Scientist: The target is the DNA-directed RNA polymerase subunit beta from Actinomycetota, possibly just one domain of it.

Target sequence: MTDSGRNVPRRPVQFGPDELEAHGGTLPGPAELTEIAHETAAVLVGTGRAVDDPDVTARLVALVDDLGLSTVADLWASRPARTLPGALWRLYAVREWVRRQPVEASREYAAGMRFTDVAHAVAGVAEPPGPDEVKALADEILTGVFDGDLAVALERAAAFAAVIAAGRAEMAHDRDDSDPATAGALTTSGAAMQRTGEDLVACAALWRADELD

Starting minibinder sequence: LKELLLRLQALMERFLRFRRRRRSSNFRLRRFFGDLFGIDDDDDDEEFWREIEEDPDAMPRFSRRIRELIEQ

Backbone model:
């Protein structure tokens, strides 16, 4: 589901005190929830980058972690992939997956590294990472959203996704005959991960053009 | 810094009041994770989903951290 039919590229709507009072007695509609999603994403990114302080950055990451996956999904998961909140959701979701399935993520990453030299170099790891190393990489990529060049963080996340997608394709190929159900699932999730990587590259380009809202 | 944090706090308080009034569903989350990571609702993945349930202390912690950052 997208809002493409009602949207031109636009700045987030800001509510003044009088407008907030007018909304006090009614539930917000889909447009207001959309605006909250975009404004929270913009404020989080803007706060981390404005302070340029590793201690504040760590506390901002902790704020997102305090919300938890279900809350963050309710806030951002329905936003289109090529928006600021949609991109942040995907980075957060990938990091949560890596934290919860680090052995599987490590296997997929290692399998993909054999076929993605450029993507591996952008993701910043020279040797196949073990489970702890891939967790640290995913943490570092998400943290970069708040304390570095957002376009670079998005490109690193895209490279990570591309390596995982390539790994899933290789693992699916290895299982075509022996376990076709697993091969099918890896092919499907690999295609989804590849699309996520492509969307994150596009988000980086939009951010550089001052068009990622 | 203080202005951005106060705005974030106000936005999240509005969002969470609406979330409490609306029955939350993890359907979209589970579909997204199924599509992107191959994690589904069957018994083999139940351990994964157990840790995703809401933490009732999450928002008190979030609010406290915001306040602490503002008061520095």
């Amino acid at each position: 589901m997208t809002d493409s039919g009602r949207n031109v590229p636009r700045r987030p709507v800001q509510f003044g005190p009088d407008e907030l009072e007018a909304h006090g007695g009614t539930l917000p509609g889909p447009a207001e929830l959309t605006e909250i999603a975009h404004e929270t994403a913009a404020v989080l990114v803007g706060t981390g980058r404005a302070v340029d302080d590793p201690d504040v950055t760590a506390r901002l990451v902790a704020l997102v972690d305090d919300l938890g996956l279900s809350t963050v999904a309710d806030l951002w998961a329905s936003r289109p992939a090529r928006t600021l909140p949609g991109a942040l959701w995907r980075l957060y979701a990938v990091r949560e997956w890596v934290r919860r399935q680090p052995v599987e993520a490590s296997r997929e990453y290692a399998a993909g590294m054999r076929f993605t030299d450029v993507a591996h170099a952008v993701a910043g790891v020279a040797e196949p990472p073990g489970p702890d190393e891939v967790k640290a990489l995913a943490d570092e990529i998400l943290t970069g959203v708040f304390d570095g060049d957002l376009a670079v963080a998005l490109e690193r996340a895209a490279a990570f996704a591309a390596v995982i997608a390539a790994g899933r394709a290789e693992m699916a190929h290895d299982r075509d005959d022996s376990d076709p159900a697993t091969a099918g699932a890896l092919t499907t999730s690999g295609a989804a991960m590849q699309r996520t990587g492509e969307d994150l590259v596009a988000c980086a380009a939009l951010w550089r053009a001052d068009e990622l809202d | 810094l203080k202005e951005l944090l106060l705005r974030l706090q106000a936005l999240m308080e509005r969002f969470l009041r609406f979330r409490r009034r609306r029955r939350s569903s993890n359907f979209r989350l589970r579909r997204f994770f199924g599509d992107l990571f191959g994690i589904d609702d069957d018994d083999d993945d139940e351990e994964f989903w157990r840790e995703i349930e809401e933490d009732p202390d999450a928002m008190p912690r979030f609010s406290r951290r915001i306040r602490e950052l503002i008061e520095q």

Every structure and outcome here is a model prediction, not an experimental result.

If L16R, L29V and F62R were the only differences from the starting binder, would predicted binding remain the same?

Colleague: No, it would fall sharply. The shorter Val29 keeps the target's Leu69 but loses Ala73 and Trp89. Arg62 hydrogen-bonds to the target's Asp66, Leu67 and Thr71, giving up the phenylalanine's contact with Leu63, and Arg16 finds no lasting partner. Lost hydrophobic contact may be the cost, but no single change can be blamed.

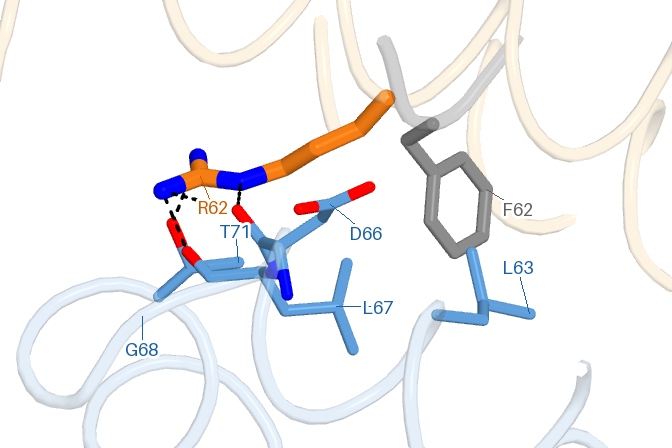
F62R beside target Leu63, Asp66, Leu67 and Thr71, with the old side chain gray, the new one orange and target residues blue. Dashes in these pictures mark polar contacts in a single prediction; the text counts only contacts that most of the models share.

Scientist: Would L4N be a step backward for this binder?

Colleague: No, the prediction is more like standing still. In the binder's first helix, Leu4 rests against the target's Thr47, and asparagine hydrogen-bonds to it instead. Threonine offers both a methyl and a hydroxyl, which may explain why either suits it. The starting design remains the parent sequence.

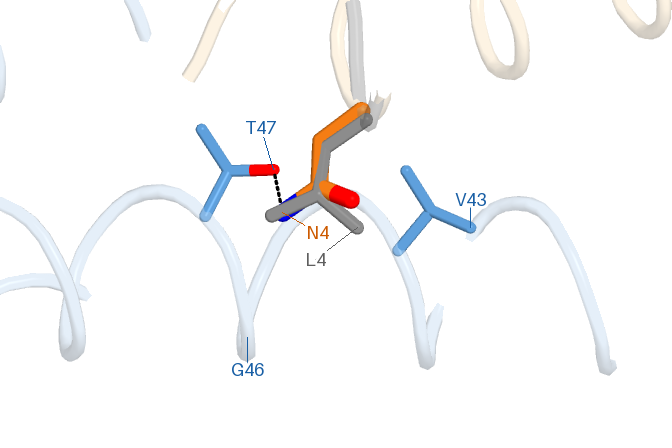
L4N beside target Val43, Gly46 and Thr47.

Scientist: What does F18W do to the strength of the complex?

Colleague: It is predicted to strengthen it. Further along that helix, Trp18 meets the same target residues as phenylalanine: Leu27, Pro28 and Leu33. The larger ring plausibly covers this nonpolar patch more fully, and the binder's Arg14 now reaches Pro28 too. This variant becomes the parent sequence.

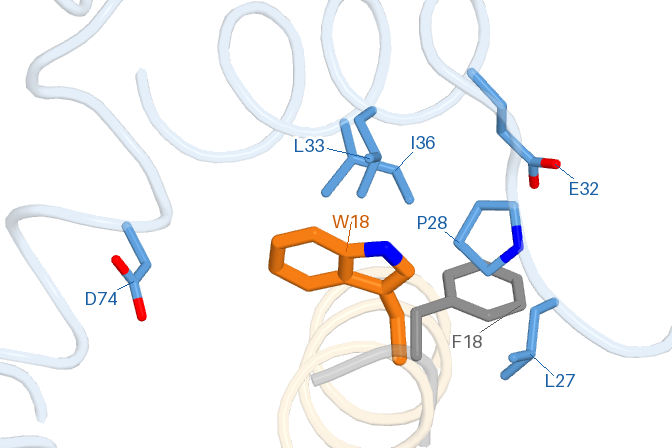
F18W beside target Leu27, Pro28 and Leu33.

Scientist: Does the variant with L1M, R28L and A58G bind less well than the parent sequence?

Colleague: No, it is expected to bind better. At the binder's tip, Met1 keeps the target's Val51 and adds Thr47 and Val56. In the second helix, Leu28 lies against the target's Ala77 as well as Ser78, while Gly58 retains only a faint contact with Leu67. Broader nonpolar contact may help, though the credit cannot be divided. All three changes carry forward.

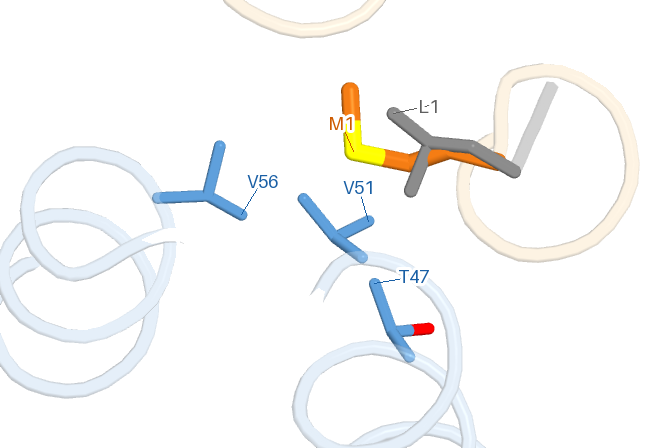
L1M beside target Thr47, Val51 and Val56.

Scientist: If F37W were the only difference from the parent sequence, would binding stay the same?

Colleague: No, the model has it dropping steeply. The binder's Phe37 nestles among the target's Ala93, Val94, Trp97 and Met193. Of these, tryptophan keeps only Trp97, and it lies toward the charged Glu96 and Arg100. The pocket seems unable to accommodate the bigger ring.

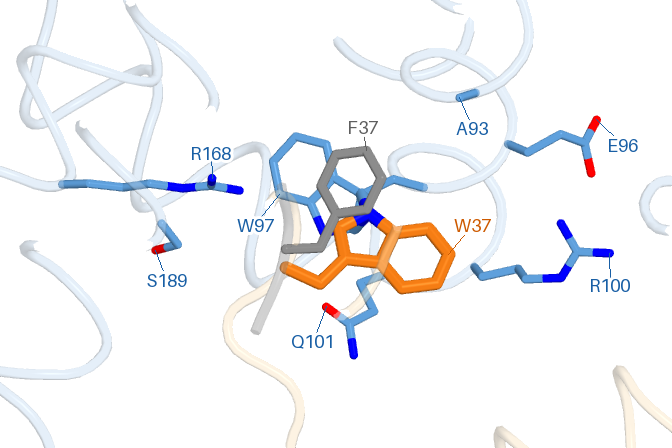
F37W beside target Ala93, Glu96, Trp97 and Arg100.

Scientist: Would L29P be a step backward?

Colleague: Yes, predicted binding worsens greatly. The binder's Leu29 touches the target's Leu69, Ser70, Ala73 and Trp89, and proline holds none of them steadily. Lacking a backbone NH, it may also disturb the second helix. The binder's nearby Ser24 and Asn26 lose their hydrogen bonds to the target as well.

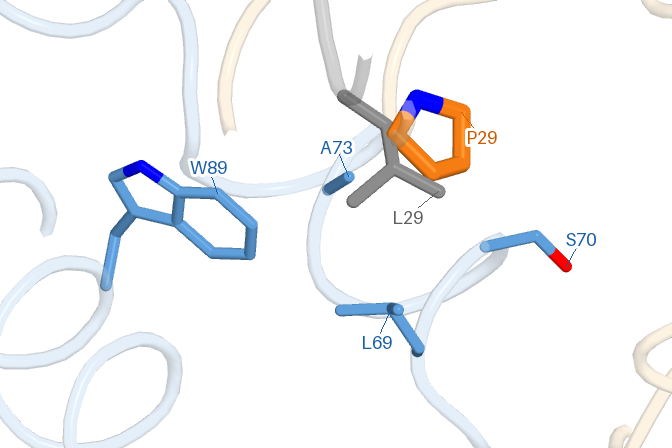
L29P beside target Leu69, Ser70, Ala73 and Trp89.

Scientist: What do L4F, R14Q and F62Q do to the complex?

Colleague: They weaken it severely in the prediction, and the binder shifts position. Phe4 meets the target's Glu39 instead of Val43 and Thr47. Neutral Gln14 gives up the salt bridge to the target's Glu32 and hydrogen-bonds to the Thr26 backbone, while Gln62 leaves the target's Leu63 and Leu67. With so much moving, cause and consequence are hard to separate.

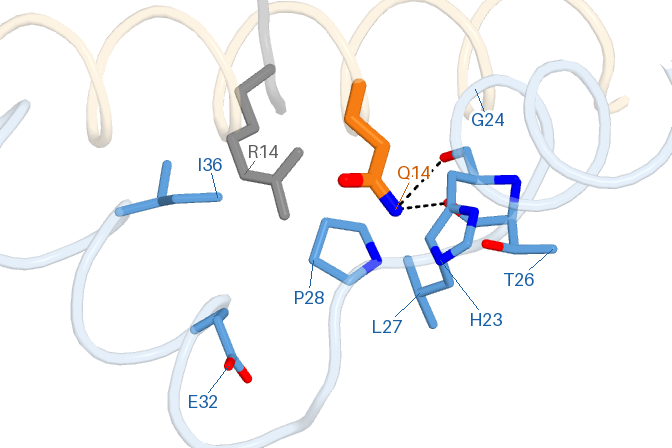
R14Q beside target Thr26, Pro28, Glu32 and Ile36.

Scientist: Does the S24Y variant bind less well than the parent sequence?

Colleague: Yes, far less well, by the model's account. Ser24, in the loop after the binder's first helix, hydrogen-bonds to the target's Asp74. Tyrosine makes no stable contact, and the binder's Arg19 loses its bond to the target's Ser70. The bulky ring probably cannot place its hydroxyl where serine does.

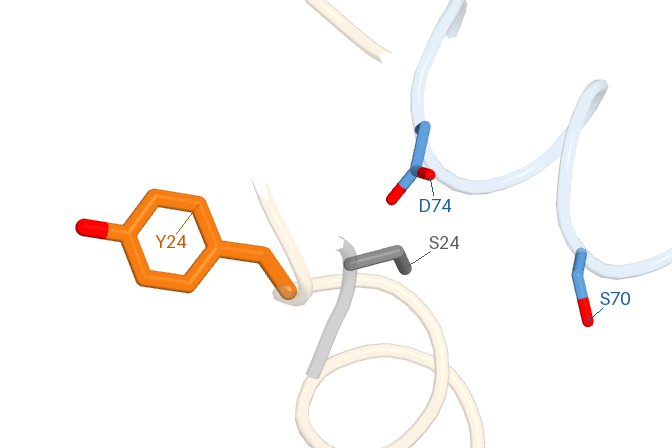
S24Y beside target Ser70 and Asp74.

Scientist: If L29E were the only difference, would binding hold steady?

Colleague: No, a large decrease is predicted. Glu29 hydrogen-bonds to the target's Ser70 but loses Leu69 and Trp89, and its negative charge sits close to the target's Asp74. A new hydrogen bond apparently cannot pay for lost hydrophobic contact and likely repulsion.

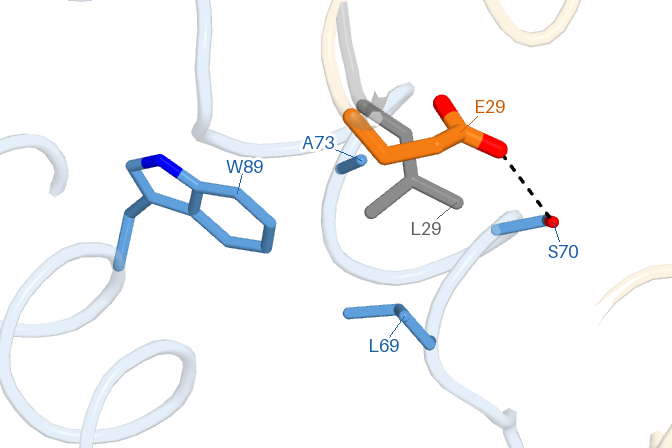
L29E beside target Leu69, Ser70, Ala73 and Trp89.

Scientist: Would M12H, R22V and F37L together set the binder back?

Colleague: Yes, predicted binding is much worse, and the model cannot place the binder reliably, so the new contacts are unknown. The changes remove a methionine lying against the target's Thr40, Leu67 and Leu75, a salt bridge to its Asp74, and the ring in its Trp97 pocket. Any of these could matter.

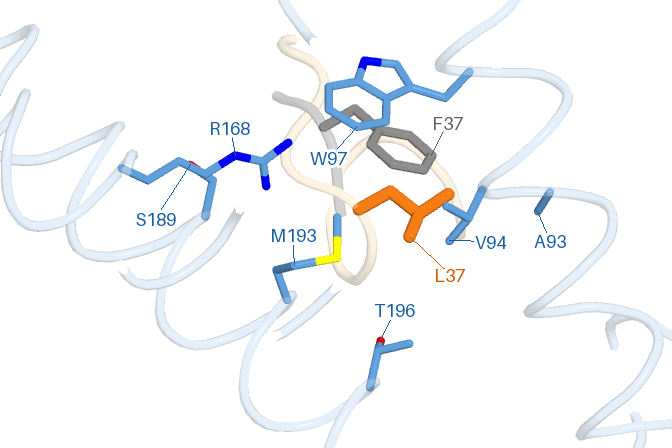
F37L with target Ala93, Val94, Trp97 and Met193.

Scientist: What do R17E, L29I and R65P do to binding strength?

Colleague: They are expected to weaken it greatly. Glu17 only grazes the target's Leu27, which arginine leans on. Pro65 loses the salt bridge to the target's Asp66 and may distort the binder's fourth helix. Ile29 keeps most of leucine's partners but misses the target's Trp89, as valine, proline and glutamate do. That suggests leucine's shape matters, although this variant does not isolate it.

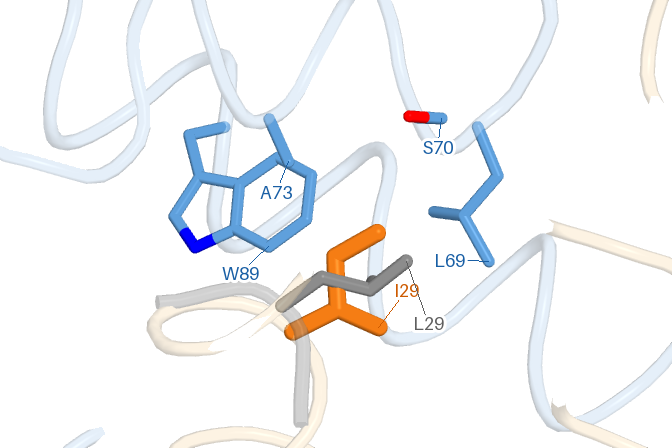
L29I beside target Leu69, Ser70, Ala73 and Trp89.

Scientist: Does the L11A variant bind less well than the parent sequence?

Colleague: No, about as well in the prediction. The binder's Leu11 lies against the target's Ile36, Glu39 and Thr40, which alanine just brushes. The contacts do not explain why that costs so little, but a residue can sit in an interface without being essential. The parent sequence keeps leucine.

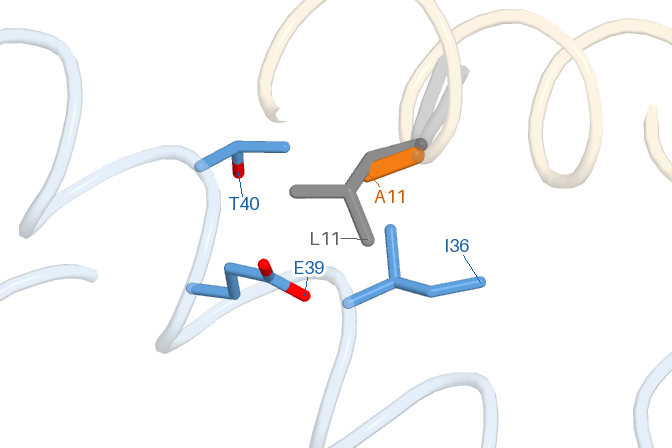
L11A beside target Ile36, Glu39 and Thr40.

Scientist: With R7V, R19T, R21H and F37D as the only differences, would binding remain the same?

Colleague: No, computed binding falls drastically, and no dependable bound arrangement emerges. In the parent sequence, Arg7 and Arg19 form salt bridges with the target's Glu39 and Asp74, and Arg21 leans on its Leu27. Aspartate at binder position 37 would also put a charge into a hydrophobic pocket. All are plausible costs, but they cannot be told apart.

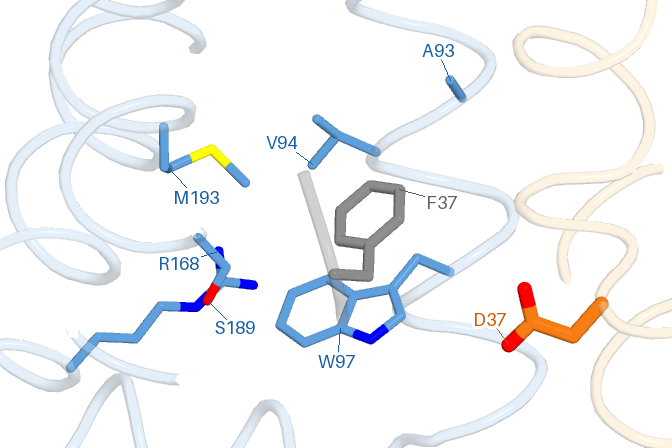
F37D, with the variant laid onto the parent's pose, beside target Ala93, Val94, Trp97 and Met193.

Scientist: Would F33L, F37I and R65T be a step backward?

Colleague: Yes, predicted binding worsens. Leu33 loses the target's Trp89 and Trp97 and only skims Leu69 and Ala93. Ile37 keeps Trp97 alone from its pocket, and Thr65 replaces the salt bridge to the target's Asp66 with a hydrogen bond. The smaller aliphatic side chains probably underfill the space the rings occupy, though the change at 65 may contribute.

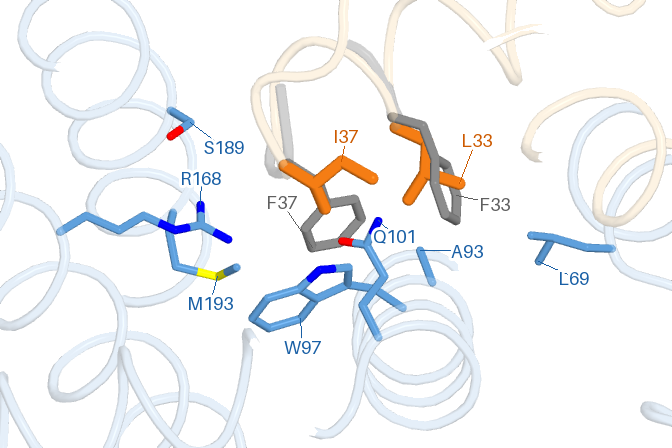
F37I and F33L beside target Leu69, Ala93, Trp97 and Met193.

Scientist: What do L4N, L16F, L36I and D45N do to the complex?

Colleague: The prediction is that they strengthen it. Phe16 settles against the target's Leu67, whereas leucine hardly reaches Thr71. Ile36 keeps the backbone hydrogen bond to the target's Arg168 and the contact with Met193, but loses Ala192. Asn4 again bonds to the target's Thr47, and position 45 has no steady partner either way. The added ring is a plausible contributor, but it is never tried alone. This becomes the parent sequence.

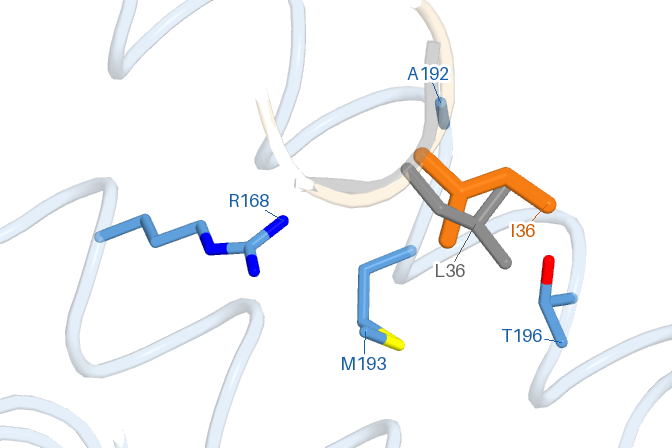
L36I beside target Arg168, Ala192 and Met193.

Scientist: Does the variant with N4L, L28D, F33L and G58A bind less well than that?

Colleague: Yes, much less well in the model. Leu4 and Ala58 restore earlier contacts, with the target's Val43 and Leu67 respectively. However, Asp28 lets go of the target's Ala77 and Ser78, Leu33 trades Trp97 for Trp89, and the binder's Leu29 slips off the target's Leu69. A loosened second helix is a reasonable guess, and the changes are not kept.

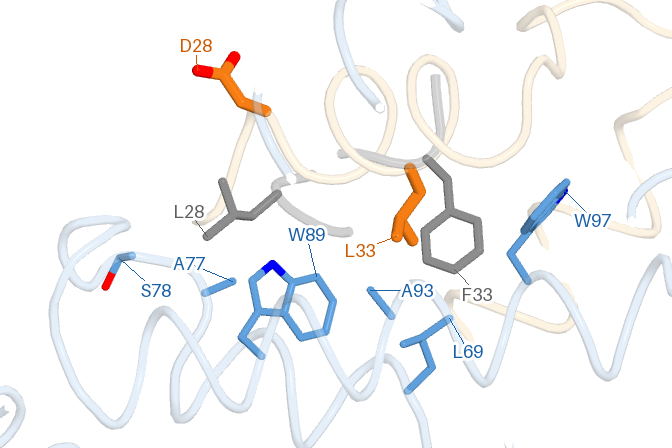
F33L and L28D beside target Leu69, Ala77, Ser78, Trp89 and Trp97.

Scientist: Which design comes out best overall?

Colleague: The one carrying L1M, L4N, L16F, F18W, R28L, L36I, D45N and A58G. It is predicted to bind far better than the start, with a confidently modelled interface.

Final sequence: MKENLLRLQALMERFFRWRRRRRSSNFLLRRFFGDIFGIDDDDDNEEFWREIEEDPDGMPRFSRRIRELIEQ

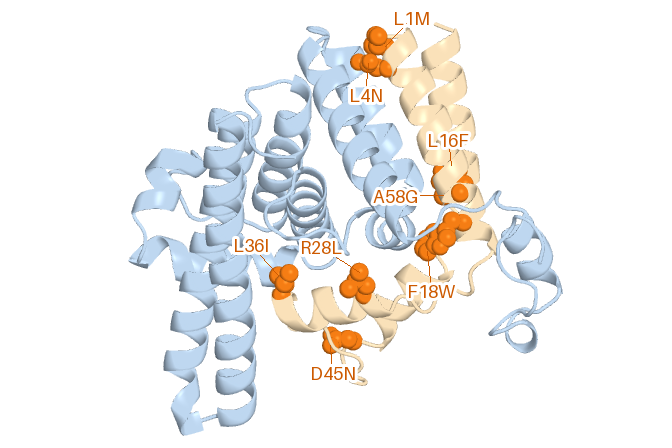
The whole final complex, with the target pale blue, the binder pale orange and side chains that differ from the start as orange spheres.

Scientist: So what does this target want from a binder?

Colleague: The predictions favor well-fitted hydrophobic side chains. On the binder, that means Leu29 reaching the target's Trp89, Phe37 in the pocket by its Trp97, and Trp18 over its Pro28 and Leu33. Small, polar Ser24 is preferred to tyrosine, although its hydrogen bond is absent from the final model.

Evidence from grouped changes is less certain, but it supports binder Met1, Phe16, Leu28, Phe33 and Phe62, and arginines at 7, 14, 19 and 65 facing the target's Glu39, Glu32, Asp74 and Asp66. Binder position 4 accepts leucine or asparagine, and 11 tolerates alanine.

The predictions argue most clearly against proline or negative charge at binder position 29, a larger ring at 37 and bulk at 24. Extra size seems to pay only where the target has room for it.